Mutating a nanobody against a bacterial DUF86 protein

The target is a bacterial DUF86 domain-containing protein. The binding site is a mostly helical surface with adjoining loops, and the binder is a 123-residue nanobody (VHH).

Target sequence: MKPSERDAAHLWDMLDTARRAQELAAGVSYDALMADIRTRYALERALEIIGEAARRVSPTLRAKHPEIPWKGILGFRNVLAHEYGEIDYRRLHTIATEKIPALISALQQILGEQPAT

Starting nanobody: QVQLVESGGGLVQAGGSLRLSCAASGRIDSSYVMGWFRQAPGKERESVAAINLGGGSAHYADSVKGRFTISRDNSKNTVYLQMNSLKPEDTAVYYCAAMPLSTLFSPNPTSYWGQGTQVTVSS

Predicted structure:
Amino acid sequence: MKPSERDAAHLWDMLDTARRAQELAAGVSYDALMADIRTRYALERALEIIGEAARRVSPTLRAKHPEIPWKGILGFRNVLAHEYGEIDYRRLHTIATEKIPALISALQQILGEQPAT
Amino acid sequence: QVQLVESGGGLVQAGGSLRLSCAASGRIDSSYVMGWFRQAPGKERESVAAINLGGGSAHYADSVKGRFTISRDNSKNTVYLQMNSLKPEDTAVYYCAAMPLSTLFSPNPTSYWGQGTQVTVSS
């Protein structure tokens, strides 16, 4: 598999997982999220998967797209953690409902620039 | 500092159309994503559409795909939401948002929000 094809595959994995996170969070209030442990775990895992896929994107492609917040994506767990290492579920809710849509549009832009997907 | 001003809301019959505008003032550039969110009474604010200002790639919520179109005019720092085939379920306050990609997942992310514009779709 060519290097460009591997990067596209990892970007696609990020995009697919981000879309699933958006679906899970669609219309979900913070209170509803706190009442639904299955959705909380699924969203936490979705963010971890996005970070794992981002880690596998080549340094070359990441350097071509410095506008993408690679450091933050790679460290989603650190972004979500409170001082004592507990998950900040308010922040999880904000990421899933407000920030993930922006990430999706950015990933679609990059994938539109790739010759094959 | 970025300030966002929405316009174009109003009352429309089901099946009708509206076009929302969001004018951005201040320092905004191609490294931003702009988008529309909406909040109906008693519901959480939800994403409607987003557009990457760098290349114009757009993303839509499933509930509006095929009916709404987001677009941009970077020369005017303005984003539009064309809403067609409107339904009573689309009734909400619509908010424009702008988010620099660089801080999207930082511990202190930056997000700019407009004041909102009311859209009411009557049956």

All structures and binding effects here are computed predictions, not measurements. Residues are numbered sequentially along each chain, not by an antibody scheme. Every mutation is in the binder, and each variant is compared with the parent sequence, meaning the best design up to that point.

1. Problem: What does p.Phe105Ile do in CDR3? Solution: Predicted binding is far weaker. The phenylalanine ring nestles among target Pro69, Gly72, Ile73, Phe76, Ile95, Lys99 and Leu103, a largely hydrophobic pocket. With isoleucine, the binder cannot be placed reliably. A smaller, branched side chain probably fills this space poorly, so Phe105 stays.

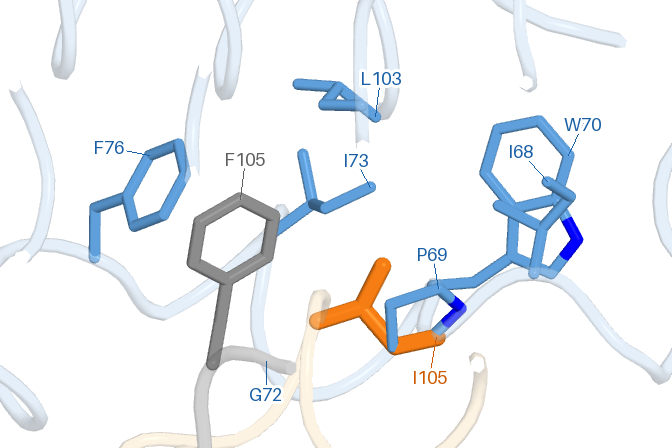
Close-up of p.Phe105Ile laid onto the parent pose, with the old side chain gray, the new one orange, and target residues including Ile73, Phe76 and Leu103 blue. These views use one predicted model apiece and draw its polar contacts as dashes; some don't hold up in repeat predictions, and the text doesn't count them.

2. Problem: How does p.Ser102Arg in CDR3 fare? Solution: It ranks higher and becomes the parent sequence. Serine only grazes target Glu67 and Pro69, whereas arginine forms a backbone-to-backbone hydrogen bond with Glu67. That bond does not use the side chain, so arginine may help by settling the loop or by bringing positive charge near the glutamate.

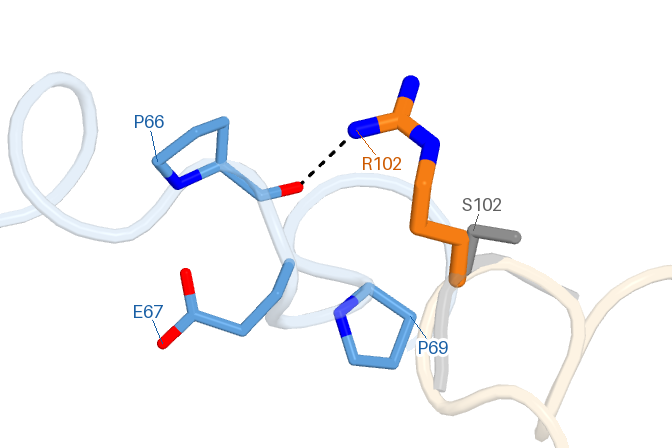
The p.Ser102Arg site with target Pro66, Glu67 and Pro69.

3. Problem: What follows from p.Asn52Phe in CDR2 together with p.Ser111Gly in CDR3? Solution: The modelled interaction gets much weaker. Phenylalanine keeps asparagine's contacts with target Ser105 and Gln109 and adds Glu67 and Ala106. Glycine, however, gives up serine's hydrogen bond to target Lys99, and binder Pro109 and Trp113 lose contact with target Lys99 and Glu98, respectively. Either mutation could be responsible, and neither is kept.

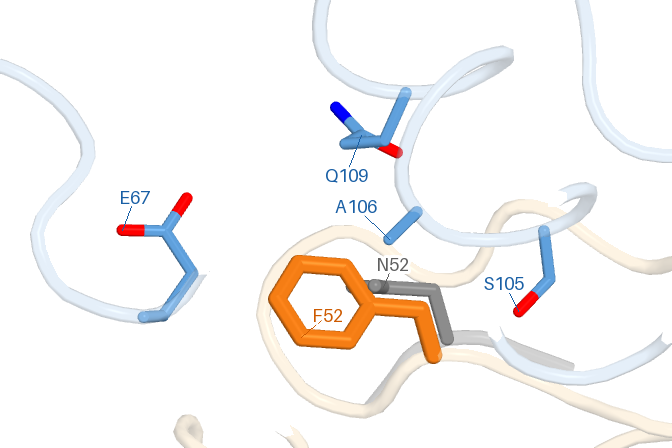
The p.Asn52Phe site with target Glu67, Ser105, Ala106 and Gln109.

4. Problem: What is the effect of p.Ala58Asn in CDR2? Solution: The variant is expected to be a far weaker binder. Alanine makes only marginal contact with target Gln108, and asparagine yields no dependable model of the complex. So slight a contact does not explain the loss, though the larger polar group may be hard to accommodate.

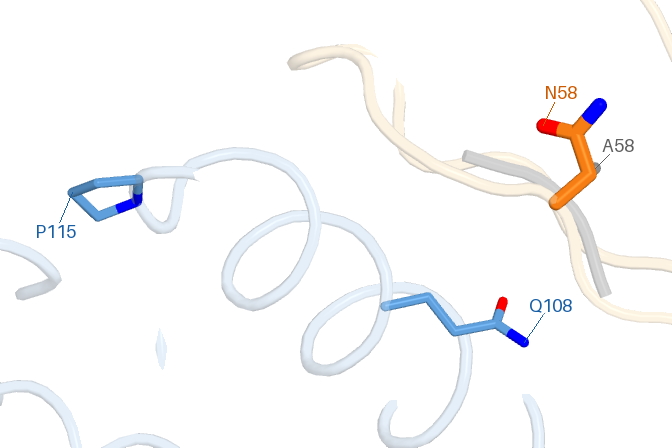
The p.Ala58Asn site with target Gln108 and Pro115.

5. Problem: How do p.Arg102Gly and p.Phe105Trp behave together in CDR3? Solution: The pair ranks far lower. In the parent sequence, Arg102 bonds to the backbone of target Glu67 and Phe105 occupies the hydrophobic pocket, but the variant has no trustworthy placement. Glycine may loosen the loop and tryptophan may crowd the pocket; this variant cannot separate the two.

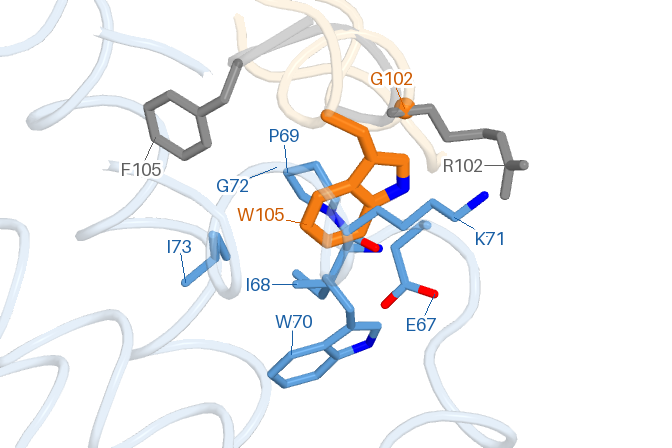
Mutations p.Arg102Gly and p.Phe105Trp laid onto the parent pose, with target Glu67 through Ile73.

6. Problem: What happens with p.Ser57Thr in CDR2 plus p.Met99Thr in CDR3? Solution: Predicted binding is much weaker. Binder Ser57 lies against target Gln108 and Gln109 and hydrogen-bonds to the latter, while binder Met99 rests on target Glu98. With both threonines, the complex becomes uncertain. Branching close to the backbone could disturb either loop, but the cause is unresolved.

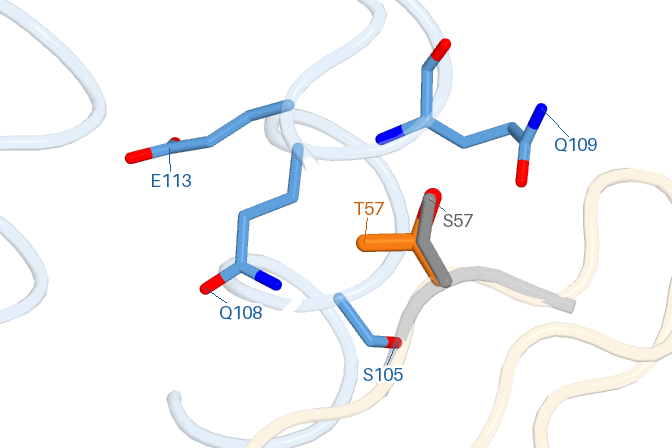
Mutation p.Ser57Thr laid onto the parent pose, with target Ser105, Gln108, Gln109 and Glu113.

7. Problem: Where does p.Leu104Thr in CDR3 rank? Solution: It ranks far below the parent sequence. Leucine covers target Lys99, Ala102 and Leu103, and no reliable binding arrangement emerges with threonine. The shorter, more polar side chain is probably a poor match for this patch, where even lysine offers a hydrocarbon stalk.

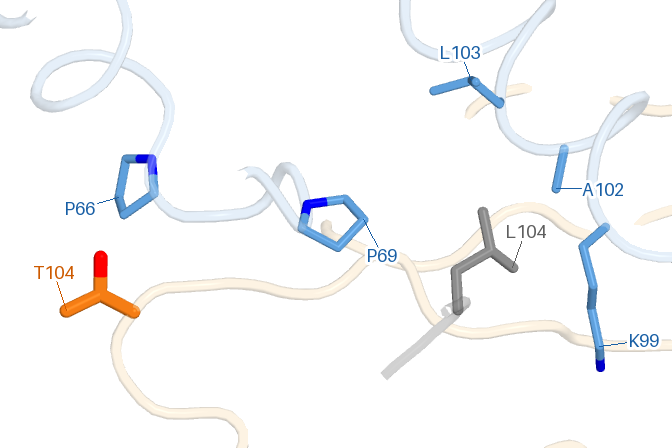
Mutation p.Leu104Thr laid onto the parent pose, with target Lys99, Ala102 and Leu103.

8. Problem: What does p.Ser57Ala do in CDR2? Solution: The modelled interaction gets stronger, and Ala57 joins Arg102 in the parent sequence. Alanine retains the packing against target Gln108 and Gln109 and the backbone hydrogen bond to Gln109. Serine's side-chain bond disappears, as does the contact of binder Asn52 with target Ser105. These losses do not explain the gain, but the hydroxyl's bond may not have repaid the cost of shedding water.

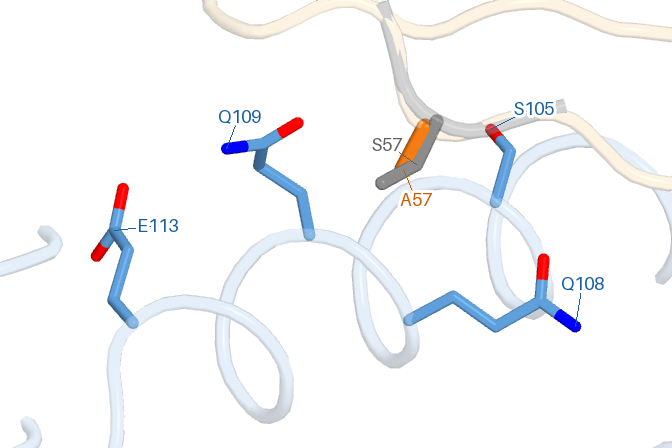
The p.Ser57Ala site with target Ser105, Gln108, Gln109 and Glu113.

9. Problem: How does p.Leu101Met in CDR3 compare? Solution: This variant is expected to be a much weaker binder. Leucine touches target Glu67 and Ala106; methionine keeps Ala106 but trades Glu67 for Ala102. Both side chains are hydrophobic, which suggests that leucine's branched shape braces this part of the interface better than a flexible chain does.

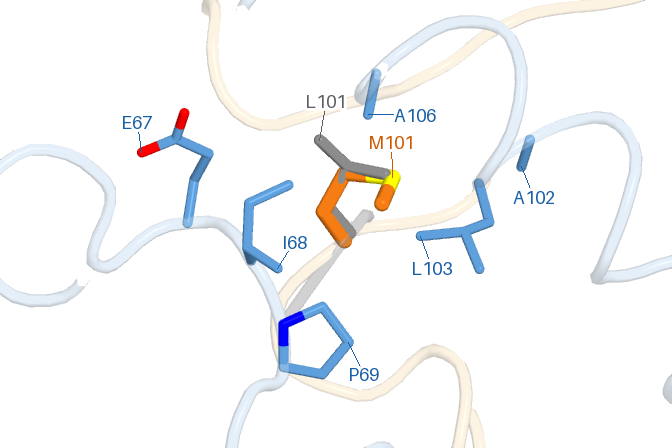
The p.Leu101Met site with target Glu67, Ala102 and Ala106.

10. Problem: What does p.Phe105Trp do by itself? Solution: Predicted binding is far weaker. Tryptophan remains in the pocket used by CDR3, newly reaching target Leu47 and Ile100 while losing Lys99. Touching more residues need not mean fitting better, and the larger ring plausibly strains the pocket or loop. This mutation may account for much of the drop in variant 5.

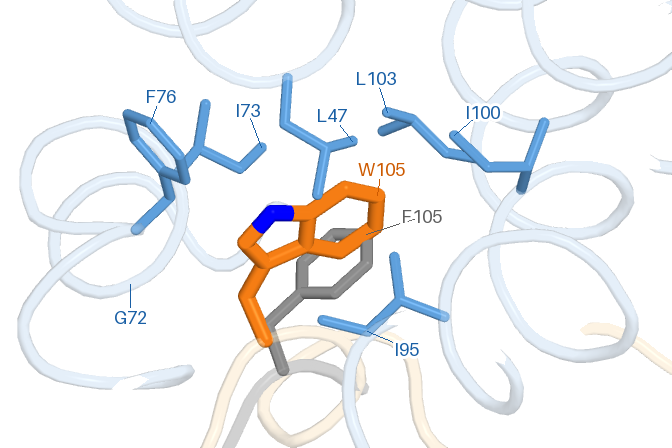
The p.Phe105Trp site with target Leu47, Ile73, Phe76, Ile95 and Ile100.

11. Problem: What is the result of p.Leu104Phe in CDR3? Solution: The variant ranks much lower. Leucine's fit against target Lys99, Ala102 and Leu103 gives way to a complex too uncertain to interpret. Taken with the threonine result, this suggests that hydrophobicity alone is insufficient and that size and shape also matter.

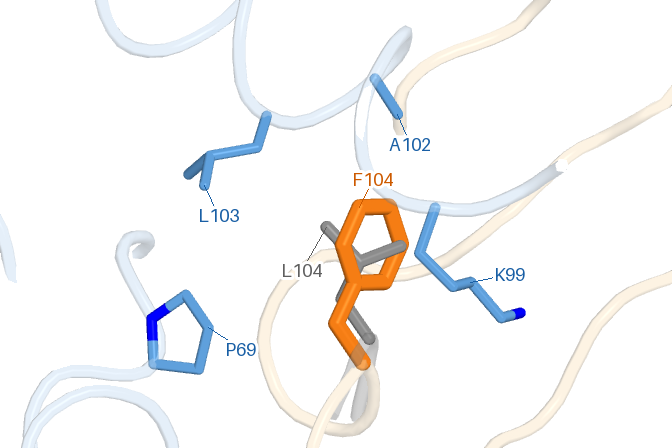
The p.Leu104Phe site with target Pro69, Lys99, Ala102 and Leu103.

12. Problem: How does p.Phe105Leu in CDR3 turn out? Solution: The modelled interaction gets far weaker. Without the ring that sits against target Ile73, Phe76 and their neighbours, the binder finds no convincing position. Isoleucine, leucine and tryptophan all fall well short, so the pocket appears to prefer a flat ring of phenylalanine's size.

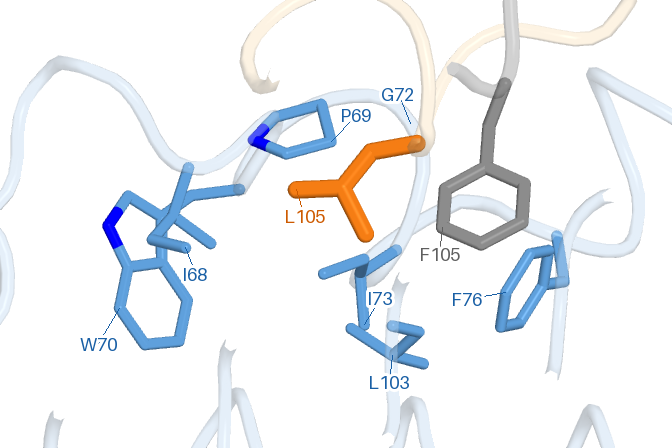
Mutation p.Phe105Leu laid onto the parent pose, with target Pro69, Ile73, Phe76 and Leu103.

13. Problem: What comes of p.Leu104Pro in CDR3? Solution: A far weaker binder is expected. The nanobody adopts a different pose, in which proline merely brushes target Ile49 and leucine's contacts with target Lys99, Ala102 and Leu103 are gone. Proline restricts the backbone and lacks an amide hydrogen, so it may reshape the loop as well as removing hydrophobic surface.

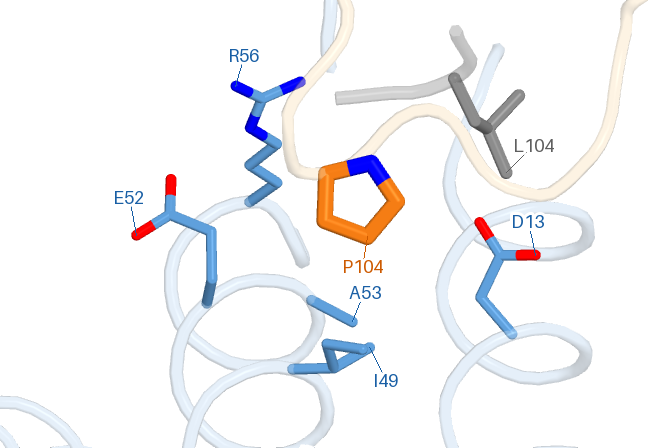
Mutation p.Leu104Pro, with the parent binder laid onto the variant's pose near target Ile49, Glu52, Ala53 and Arg56.

14. Problem: What does p.Ser31Tyr do in CDR1? Solution: Predicted binding is weaker. Serine scarcely reaches target Glu67, while tyrosine leans against it, and the backbone hydrogen bond between binder Arg102 and that glutamate is lost. The new contact seems to displace a more useful one, and the binder keeps Ser31.

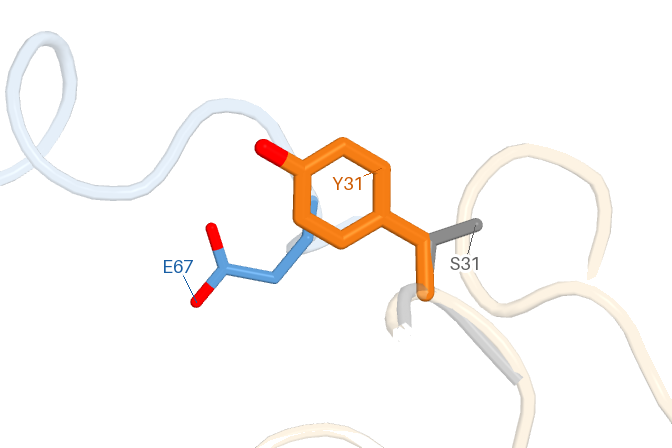
The p.Ser31Tyr site with target Glu67.

15. Problem: How do p.Gly55Met and p.Ala57Tyr fare together in CDR2? Solution: They rank far lower. Both original residues make backbone hydrogen bonds to target Gln109, and the alanine also lies against Gln108 and Gln109. The variant cannot be positioned with confidence. Added bulk could block this close backbone approach, although neither mutation can be singled out.

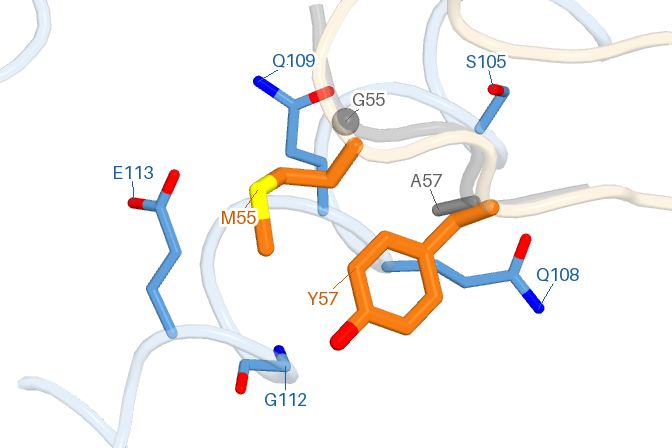
The p.Gly55Met and p.Ala57Tyr sites with target Gln108, Gln109, Gly112 and Glu113.

16. Problem: What is the effect of p.Ala58Gly in CDR2? Solution: The modelled interaction gets much weaker. Glycine, like alanine, only skims target Gln108. Next door, however, binder Ala57 loses its packing on target Gln108 and Gln109 and its backbone bond to Gln109, while binder Asn52 gains a backbone bond to target Ser105. Since asparagine also does poorly, alanine may support the local conformation while taking little room.

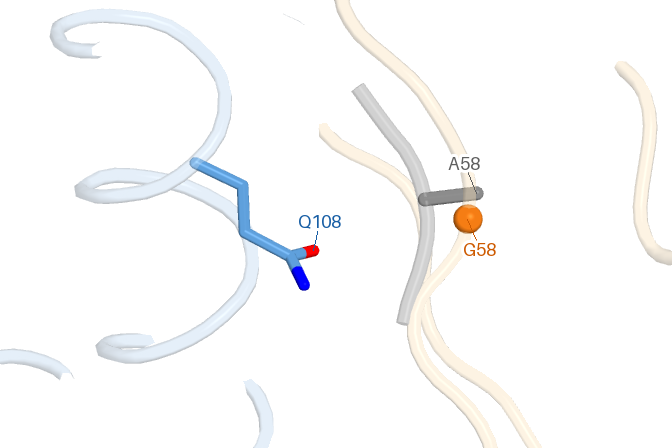
The p.Ala58Gly site with target Gln108.

17. Problem: Where does p.His59Arg in CDR2 rank? Solution: It ranks much lower than the parent sequence. Histidine hydrogen-bonds to target Gln22 and packs against Gln22, Pro101, Ile104 and Ser105. Arginine preserves the bond but packs only against Pro101 and Ile104. A long, charged side chain may be ill suited to that nonpolar pair.

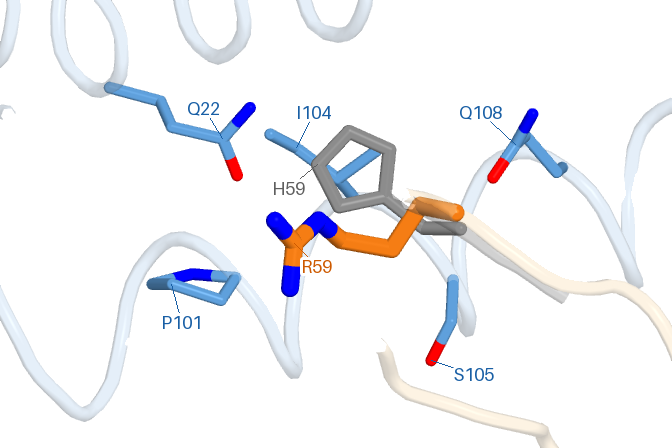
The p.His59Arg site with target Gln22, Pro101, Ile104 and Ser105.

18. Problem: What follows from p.His59Val in CDR2 with p.Ser111Asp in CDR3? Solution: Predicted binding is stronger, and both mutations enter the parent sequence. Valine gives up target Gln22 and Ser105 but retains the nonpolar Pro101 and Ile104. Aspartate turns serine's hydrogen bond with target Lys99 into a salt bridge. Elsewhere, binder Glu44 gains a hydrogen bond to the backbone of target Tyr30, binder Ala58 gains a backbone bond to target Gln108, and binder Asn52 regains target Ser105. Binder Phe105 and Pro109 lose contact with target Gly72 and Lys99, respectively. Charge pairing and compact hydrophobic packing may both contribute, but their shares are unknown.

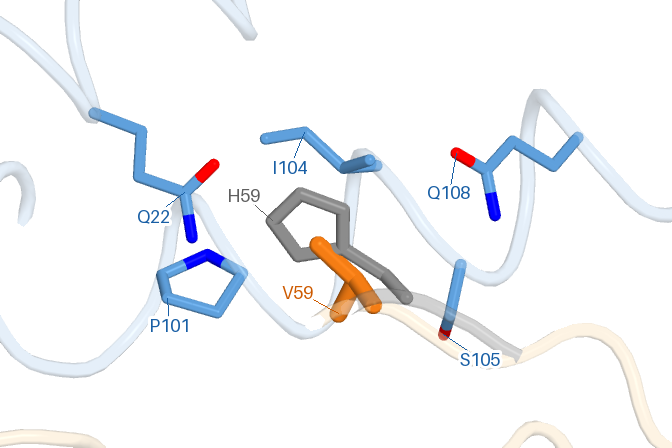
The p.His59Val site with target Gln22, Pro101, Ile104 and Ser105.

19. Problem: What does p.Asn52Phe in CDR2 do by itself? Solution: The variant is expected to be a weaker binder and is not kept. Phenylalanine retains target Ser105 and Gln109, adding contact with Ala106 and a backbone bond to Ser105. Binder Ala57 and Val59 also engage target Ser105, but binder Gly55 and Ala57 lose their backbone bonds to target Gln109, and Ala57 no longer rests against it. The ring appears to shift CDR2 away from a more valuable anchor.

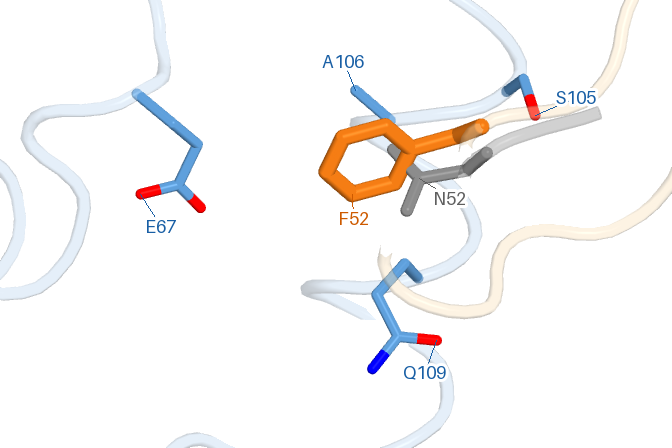
The p.Asn52Phe site with target Glu67, Ser105, Ala106 and Gln109.

The best design overall is variant 18, carrying p.Ser57Ala, p.His59Val, p.Ser102Arg and p.Ser111Asp. It ranks far higher than the starting nanobody, and its interface is predicted with confidence.

Final sequence: QVQLVESGGGLVQAGGSLRLSCAASGRIDSSYVMGWFRQAPGKERESVAAINLGGGAAVYADSVKGRFTISRDNSKNTVYLQMNSLKPEDTAVYYCAAMPLRTLFSPNPTDYWGQGTQVTVSS

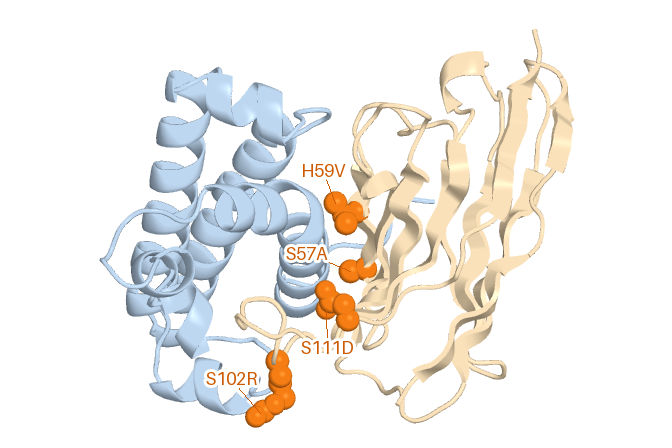
The final complex, with the target pale blue, the binder pale orange, and side chains that differ from the start as orange spheres.

Against this target, the predictions favor a closely fitted hydrophobic CDR3. Binder Phe105 fills the pocket around target Ile73, Phe76, Ile95 and Leu103, binder Leu104 covers target Lys99, Ala102 and Leu103, and binder Leu101 spans target Glu67 and Ala106. Every replacement tried at these three positions ranks far lower, even the conservative ones.

Around that core, the favored design has Arg102 making a backbone bond to target Glu67, and it retains the salt bridge from framework Arg45 to target Glu98. An acidic binder Asp111 facing target Lys99 and a compact binder Val59 on target Pro101 and Ile104 are favored as a pair. In the rest of CDR2, the predictions prefer Asn52 and the small Gly55, Ala57 and Ala58, whose backbone bonds hold target Gln108 and Gln109.

The predictions argue against bulky additions to CDR2, glycine at binder position 58, arginine at 59, and new aromatic contacts that cost the backbone hydrogen bonds to target Glu67 or Gln109.